A leucine on a helix, with acidic neighbors and a stretch of β-strand nearby, marks this binding site on an IclR-ED domain-containing protein from Actinomycetes. The binder is a 125-residue nanobody. No affinities are measured here: every structure and outcome is a computed prediction.

Target sequence: MPAHCTSTGKALLAMLTDDELHLLYPDERLIQLTPHSLGTRTELLDAVRTIRSRGFASSKEENEEGVASLAVALASTRSPRLAVNASLPLSRMSSATEQDILTRLVAAAEEIDHLLL

Starting nanobody: QVQLQESGGGLVQAGGSLRLSCAASGRTSSIIAVGWFRKAPGKEREFVAAINFNPENTYYADSVKGRFAFSRDNAKNTVYLQMNSLKPEDTAVYYCVAIALLDLSPGVAAIYAYWGQGTQVTVSS

Numbering runs sequentially along each chain rather than following an antibody scheme. Initially, the binder's framework, CDR1 and CDR2 meet the target around L23, L24 and P26, and binder R45 forms a salt bridge with target D19. CDR3 pairs its backbone with the target strand spanning R81 to N85. Each variant mutates the best design so far and is compared with it.

Q: What do I111T and Y112L do together in CDR3?

A: The predicted effect is negative, so neither is kept. Threonine retains the backbone hydrogen bond to target R81 and still meets target L12 and L16, but loses the nonpolar contact with R81. Leucine adds target S79 to the existing P80 contact. A polar hydroxyl may sit poorly among leucines, though either mutation could be responsible.

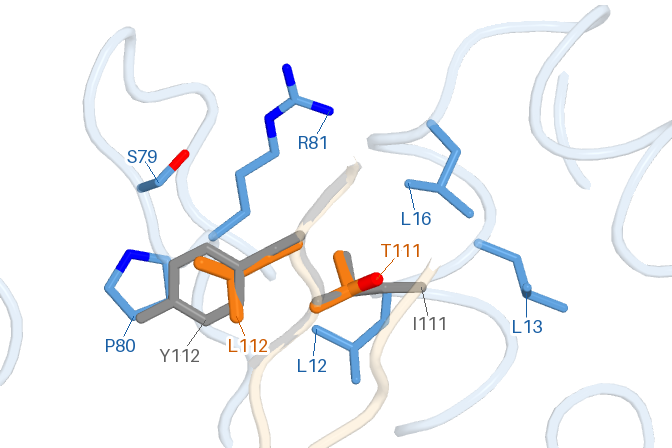
I111T and Y112L near target L12, L16 and S79 to R81, with old side chains gray, new ones orange and target residues blue. Throughout, dashed lines are the polar contacts of just the one model drawn; only those that persist from model to model count as bonds in the text.

Q: What follows from V97P, at the base of CDR3?

A: The predicted effect is neutral, and valine stays. Both residues rest against target L23, suggesting that either compact nonpolar side chain can serve.

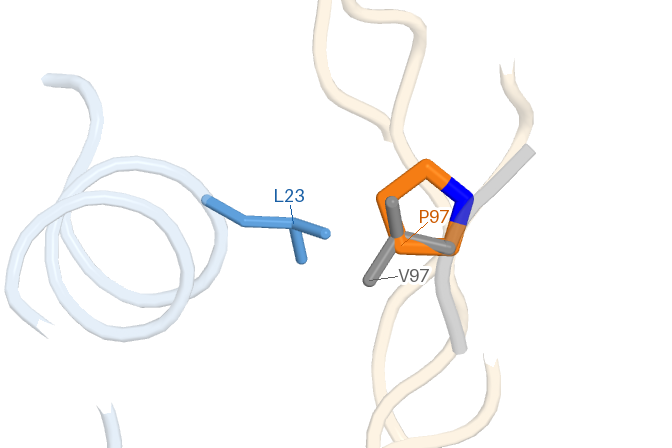
V97P beside target L23.

Q: How does G35L in CDR1 fare with Y112P in CDR3?

A: The predicted effect is strongly negative, and both are dropped. Glycine only grazed target L23 and tyrosine lay against target P80, but the variant cannot be placed reliably. Leucine might crowd L23, or proline might distort CDR3.

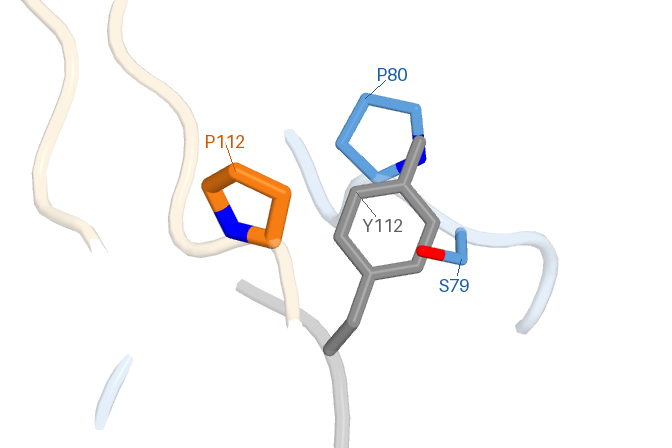
Y112P with target S79 and P80.

Q: What if G35L is paired with A110D in CDR3?

A: This pair has a large negative predicted effect and is discarded. The binding arrangement is again uncertain. Besides possible crowding at target L23, aspartate brings a charge to where alanine met the nonpolar target residues P80 and L82.

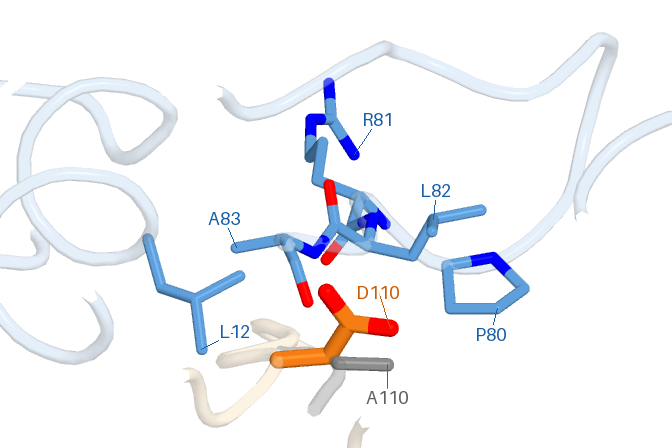
A110D near target P80 to A83, with the variant laid onto the earlier design's pose.

Q: What comes of L101Y and V108A, both in CDR3?

A: The prediction is essentially unchanged, and neither is adopted. Tyrosine turns a faint contact with target L12 into fuller contact with target A3, G9 and L12. Alanine gives up valine's fit against target V84 and I112, only brushing A83 and V84. Gain and loss may cancel.

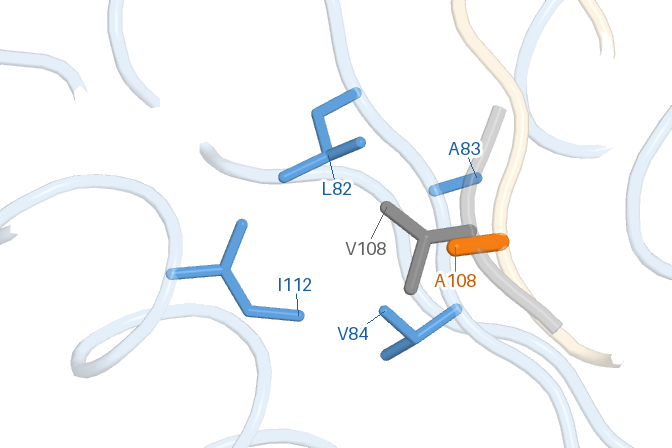
V108A near target A83, V84 and I112.

Q: How do N52H in CDR2 and Y112S in CDR3 perform?

A: The predicted effect is positive, and both enter the best design so far. Asparagine hydrogen-bonded to the backbone of target L24; histidine bonds to that of L23 and lays its ring against target L24 and P26. Serine keeps the target P80 contact and adds a hydrogen bond to target S79. Each plausibly combines a polar bond with a close fit, but their contributions cannot be separated.

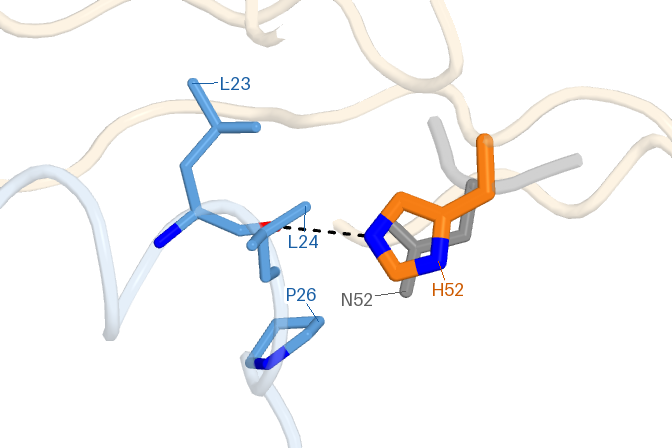
N52H among target L23, L24 and P26.

Q: What happens with I32F and G35A in CDR1?

A: A strongly negative predicted effect rules out the pair. Phenylalanine meets target L24 as isoleucine did, and alanine presses more closely on target L23. Binder F47 and L101 gain contacts with target L23 and L12, respectively. However, binder H52 loses its hydrogen bond, F37 leaves target D19, and F47 leaves target H22. Added bulk may shift the whole binding face.

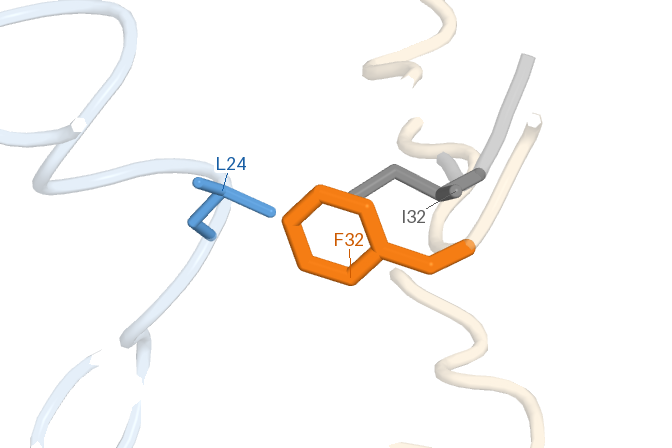
I32F beside target L24.

Q: What about A50V in CDR2 with A113G in CDR3?

A: Their predicted effect is negative, and both alanines remain. Valine reaches target L23 and P26 where alanine only skimmed L23, while binder F47 shifts from P26 to L23. Glycine loosens the contact with target E20. Crowding at one position or lost contact at the other could explain this.

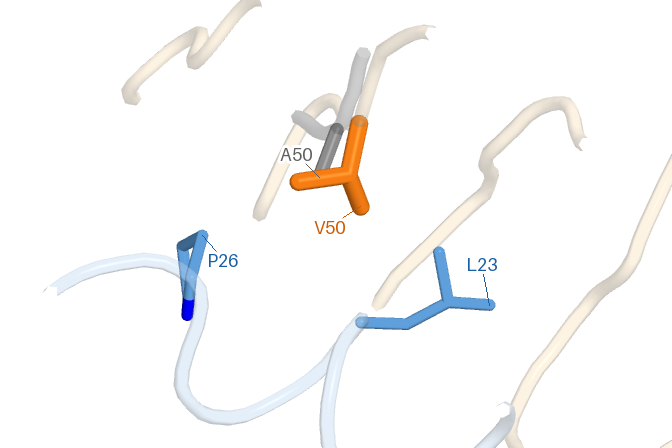
A50V near target L23 and P26.

Q: What does I99V do in CDR3?

A: It has no clear predicted effect and is not retained. The shorter valine keeps target L24 but loses E20, and binder F37 loses contact with target L23. These losses appear tolerable.

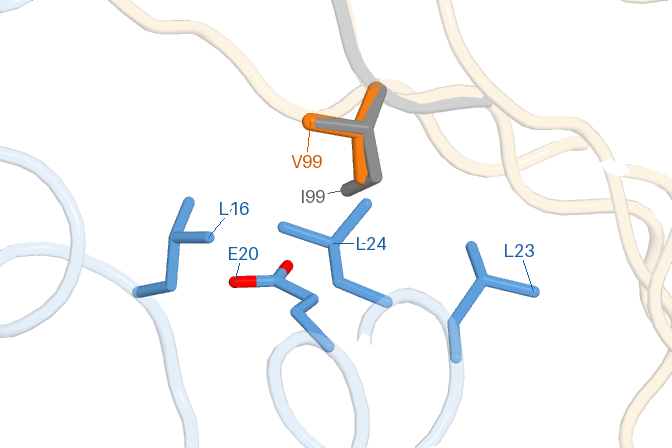
I99V with target E20, L23 and L24.

Q: How does G107S in CDR3 turn out?

A: The predicted effect is positive, and serine joins the best design so far. Backbone pairing with target N85 persists, and the backbones of binder S107 and P106 gain further hydrogen bonds to N85, although binder V108 loosens from target V84. Replacing flexible glycine may settle the loop into a shape suited to this strand.

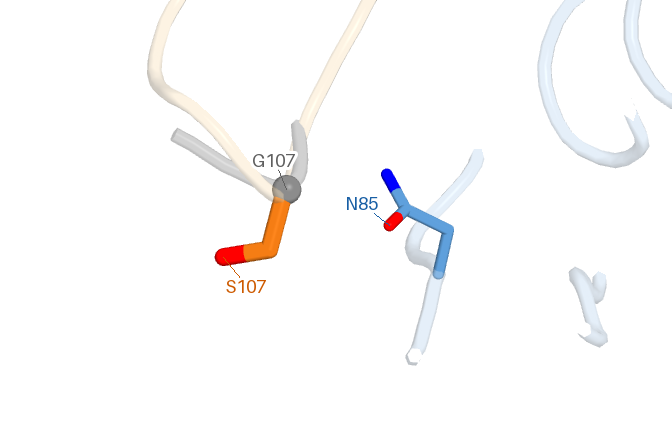
G107S beside target N85.

Q: What is the result of A110L in CDR3?

A: Here the predicted effect is negative, so alanine stays. Leucine extends the contact from target P80 to target L82 and L116. The added contacts do not explain the decline, though bulk might strain the adjoining strand pairing.

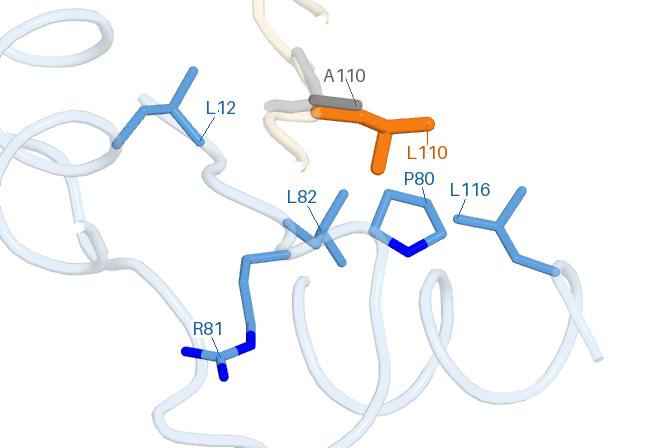
A110L near target P80, L82 and L116.

Q: What happens with S107A in CDR3?

A: The predicted effect is negligible, and serine is retained. Alanine makes the same backbone hydrogen bonds to target N85. This suggests that serine helps through backbone shape rather than its hydroxyl.

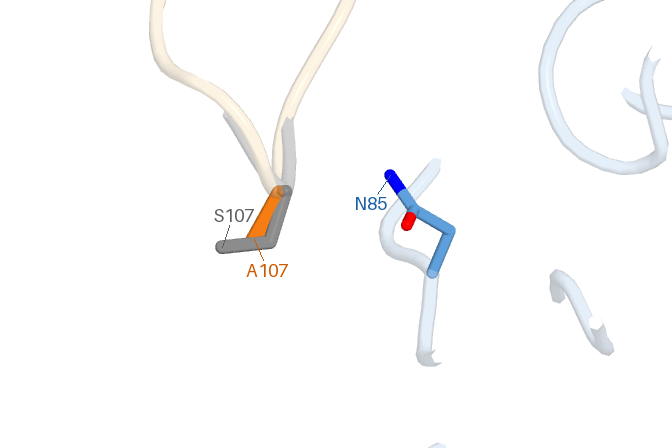
S107A beside target N85.

Q: How do G35I in CDR1 and H52F in CDR2 fare?

A: The predicted effect is sharply negative, and neither is carried forward. No dependable model of the complex emerges. Phenylalanine cannot make histidine's hydrogen bond to target L23, and isoleucine may crowd that same leucine. Every variant enlarging binder G35 has fared much worse, though always alongside another mutation.

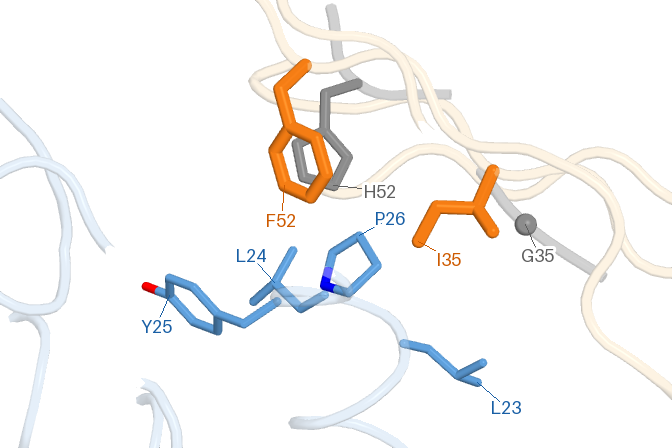
H52F and G35I near target L23 to P26.

Q: What follows from H52L in CDR2 with S107G in CDR3?

A: The pair is set aside, with a negative predicted effect. Leucine keeps target P26 but loses the L24 contact and the L23 hydrogen bond, and binder F47 also leaves P26. Glycine retains backbone pairing with target N85, but the extra bonds from binder positions 106 and 107 disappear. Undoing G107S probably costs something, so leucine's share is unclear.

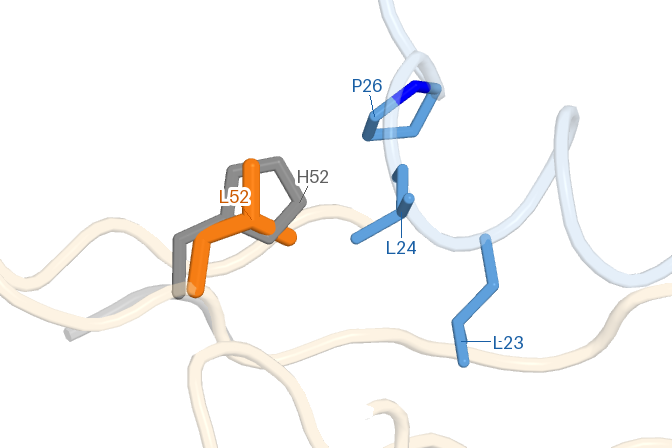
H52L with target L23, L24 and P26.

Q: What does Y59W do in CDR2?

A: Its predicted effect is about nil, and tyrosine remains. Tryptophan still covers target P26 and replaces close contact with target D27 with a hydrogen bond. Binder H52 gains a bond to the target L24 backbone, while binder F47 loses P26. Either aromatic side chain seems suitable.

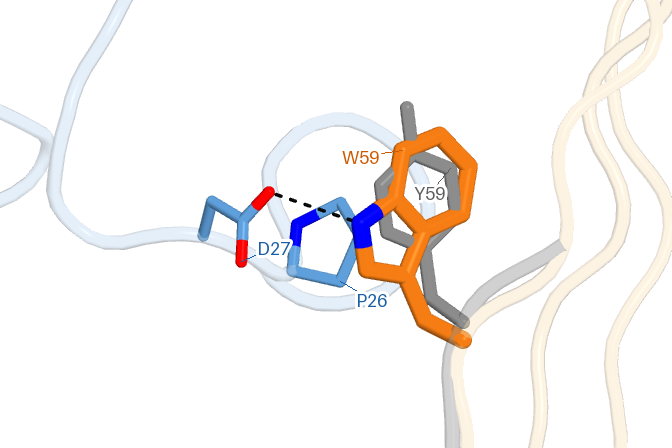
Y59W beside target P26 and D27.

Q: What comes of V108G in CDR3?

A: The predicted effect is negative, and valine is kept. Valine by now only brushes target A83, V84, N85 and I112. Glycine loses I112, and binder P106 loses its hydrogen bond to N85. Since alanine was tolerated alongside L101Y, glycine's flexibility may matter more than its size.

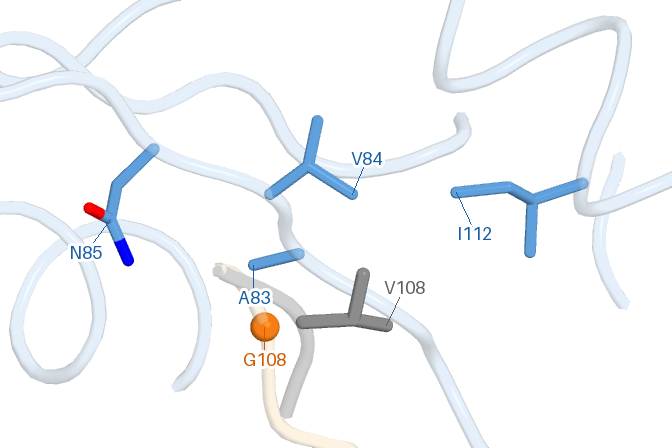
V108G near target A83 to N85 and I112.

Q: How do I111M and A113N perform in CDR3?

A: Together they have a neutral predicted effect and are not adopted. Methionine preserves contact with target L12 and L16 and the backbone bond to R81, consistent with a nonpolar preference. Asparagine keeps target E20, adds a hydrogen bond to it and reaches L16. Binder F47 loses target P26, perhaps offsetting those gains.

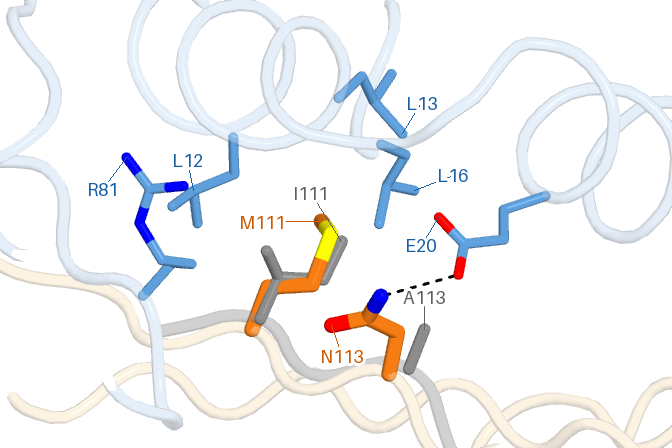
I111M and A113N near target L12, L16, E20 and R81.

Q: What does P106L do in CDR3?

A: The predicted effect is neither positive nor negative, so proline stays. The hydrogen bond to target N85 survives, as expected for a backbone interaction. Binder S112 loses its bond to target S79 without evident cost.

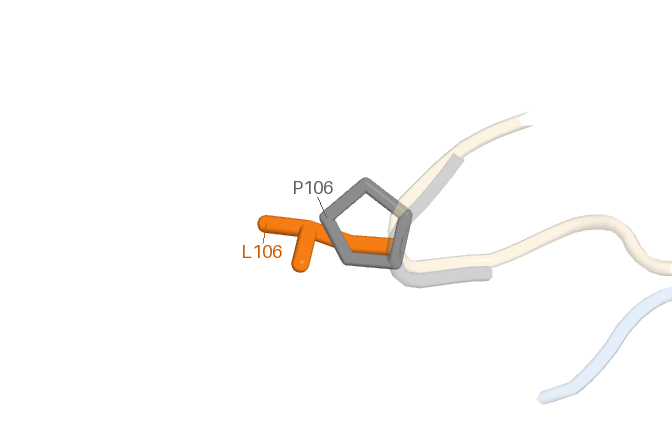
P106L, with no target residue close enough to be drawn.

The best design overall carries N52H, Y112S and G107S, and their combined predicted effect is strongly positive relative to the start. Its interface is modelled with confidence.

Final nanobody: QVQLQESGGGLVQAGGSLRLSCAASGRTSSIIAVGWFRKAPGKEREFVAAIHFNPENTYYADSVKGRFAFSRDNAKNTVYLQMNSLKPEDTAVYYCVAIALLDLSPSVAAISAYWGQGTQVTVSS

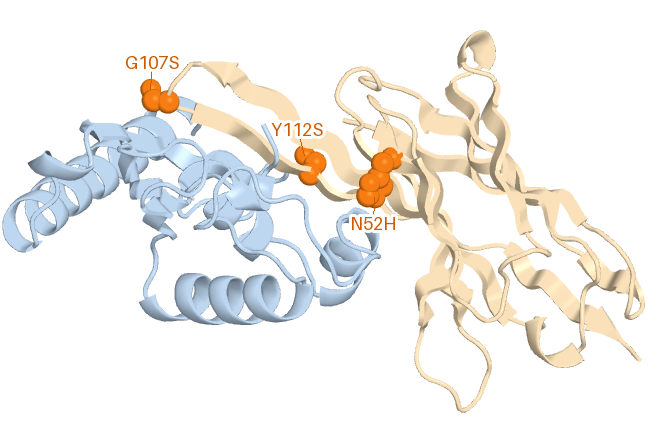
The whole final complex, with the target pale blue, the binder pale orange and side chains that differ from the start as orange spheres.

Around target L23, L24 and P26, the predictions favor a close nonpolar fit from binder I32, F37, F47, V97 and I99, with an aromatic residue at 59. They favor H52, whose ring can also hydrogen-bond, in combination with S112 beside target S79 and P80. Binder R45 and W115 supply polar partners for target D19 and E20, though neither was varied.

Along the target's R81 to N85 strand, the predictions favor backbone pairing through binder positions 107, 109 and 111. The preferred side chains are serine or alanine at 107, a small alanine at 110, and nonpolar isoleucine or methionine at 111, facing target L12 and L16.

Glycine at binder 107 or 108 and leucine at 110 are disfavored. Enlarging binder G35 looks especially risky, although that evidence comes only from paired mutations. Overall, this target appears to prefer a well-placed backbone and a snug fit to extra bulk.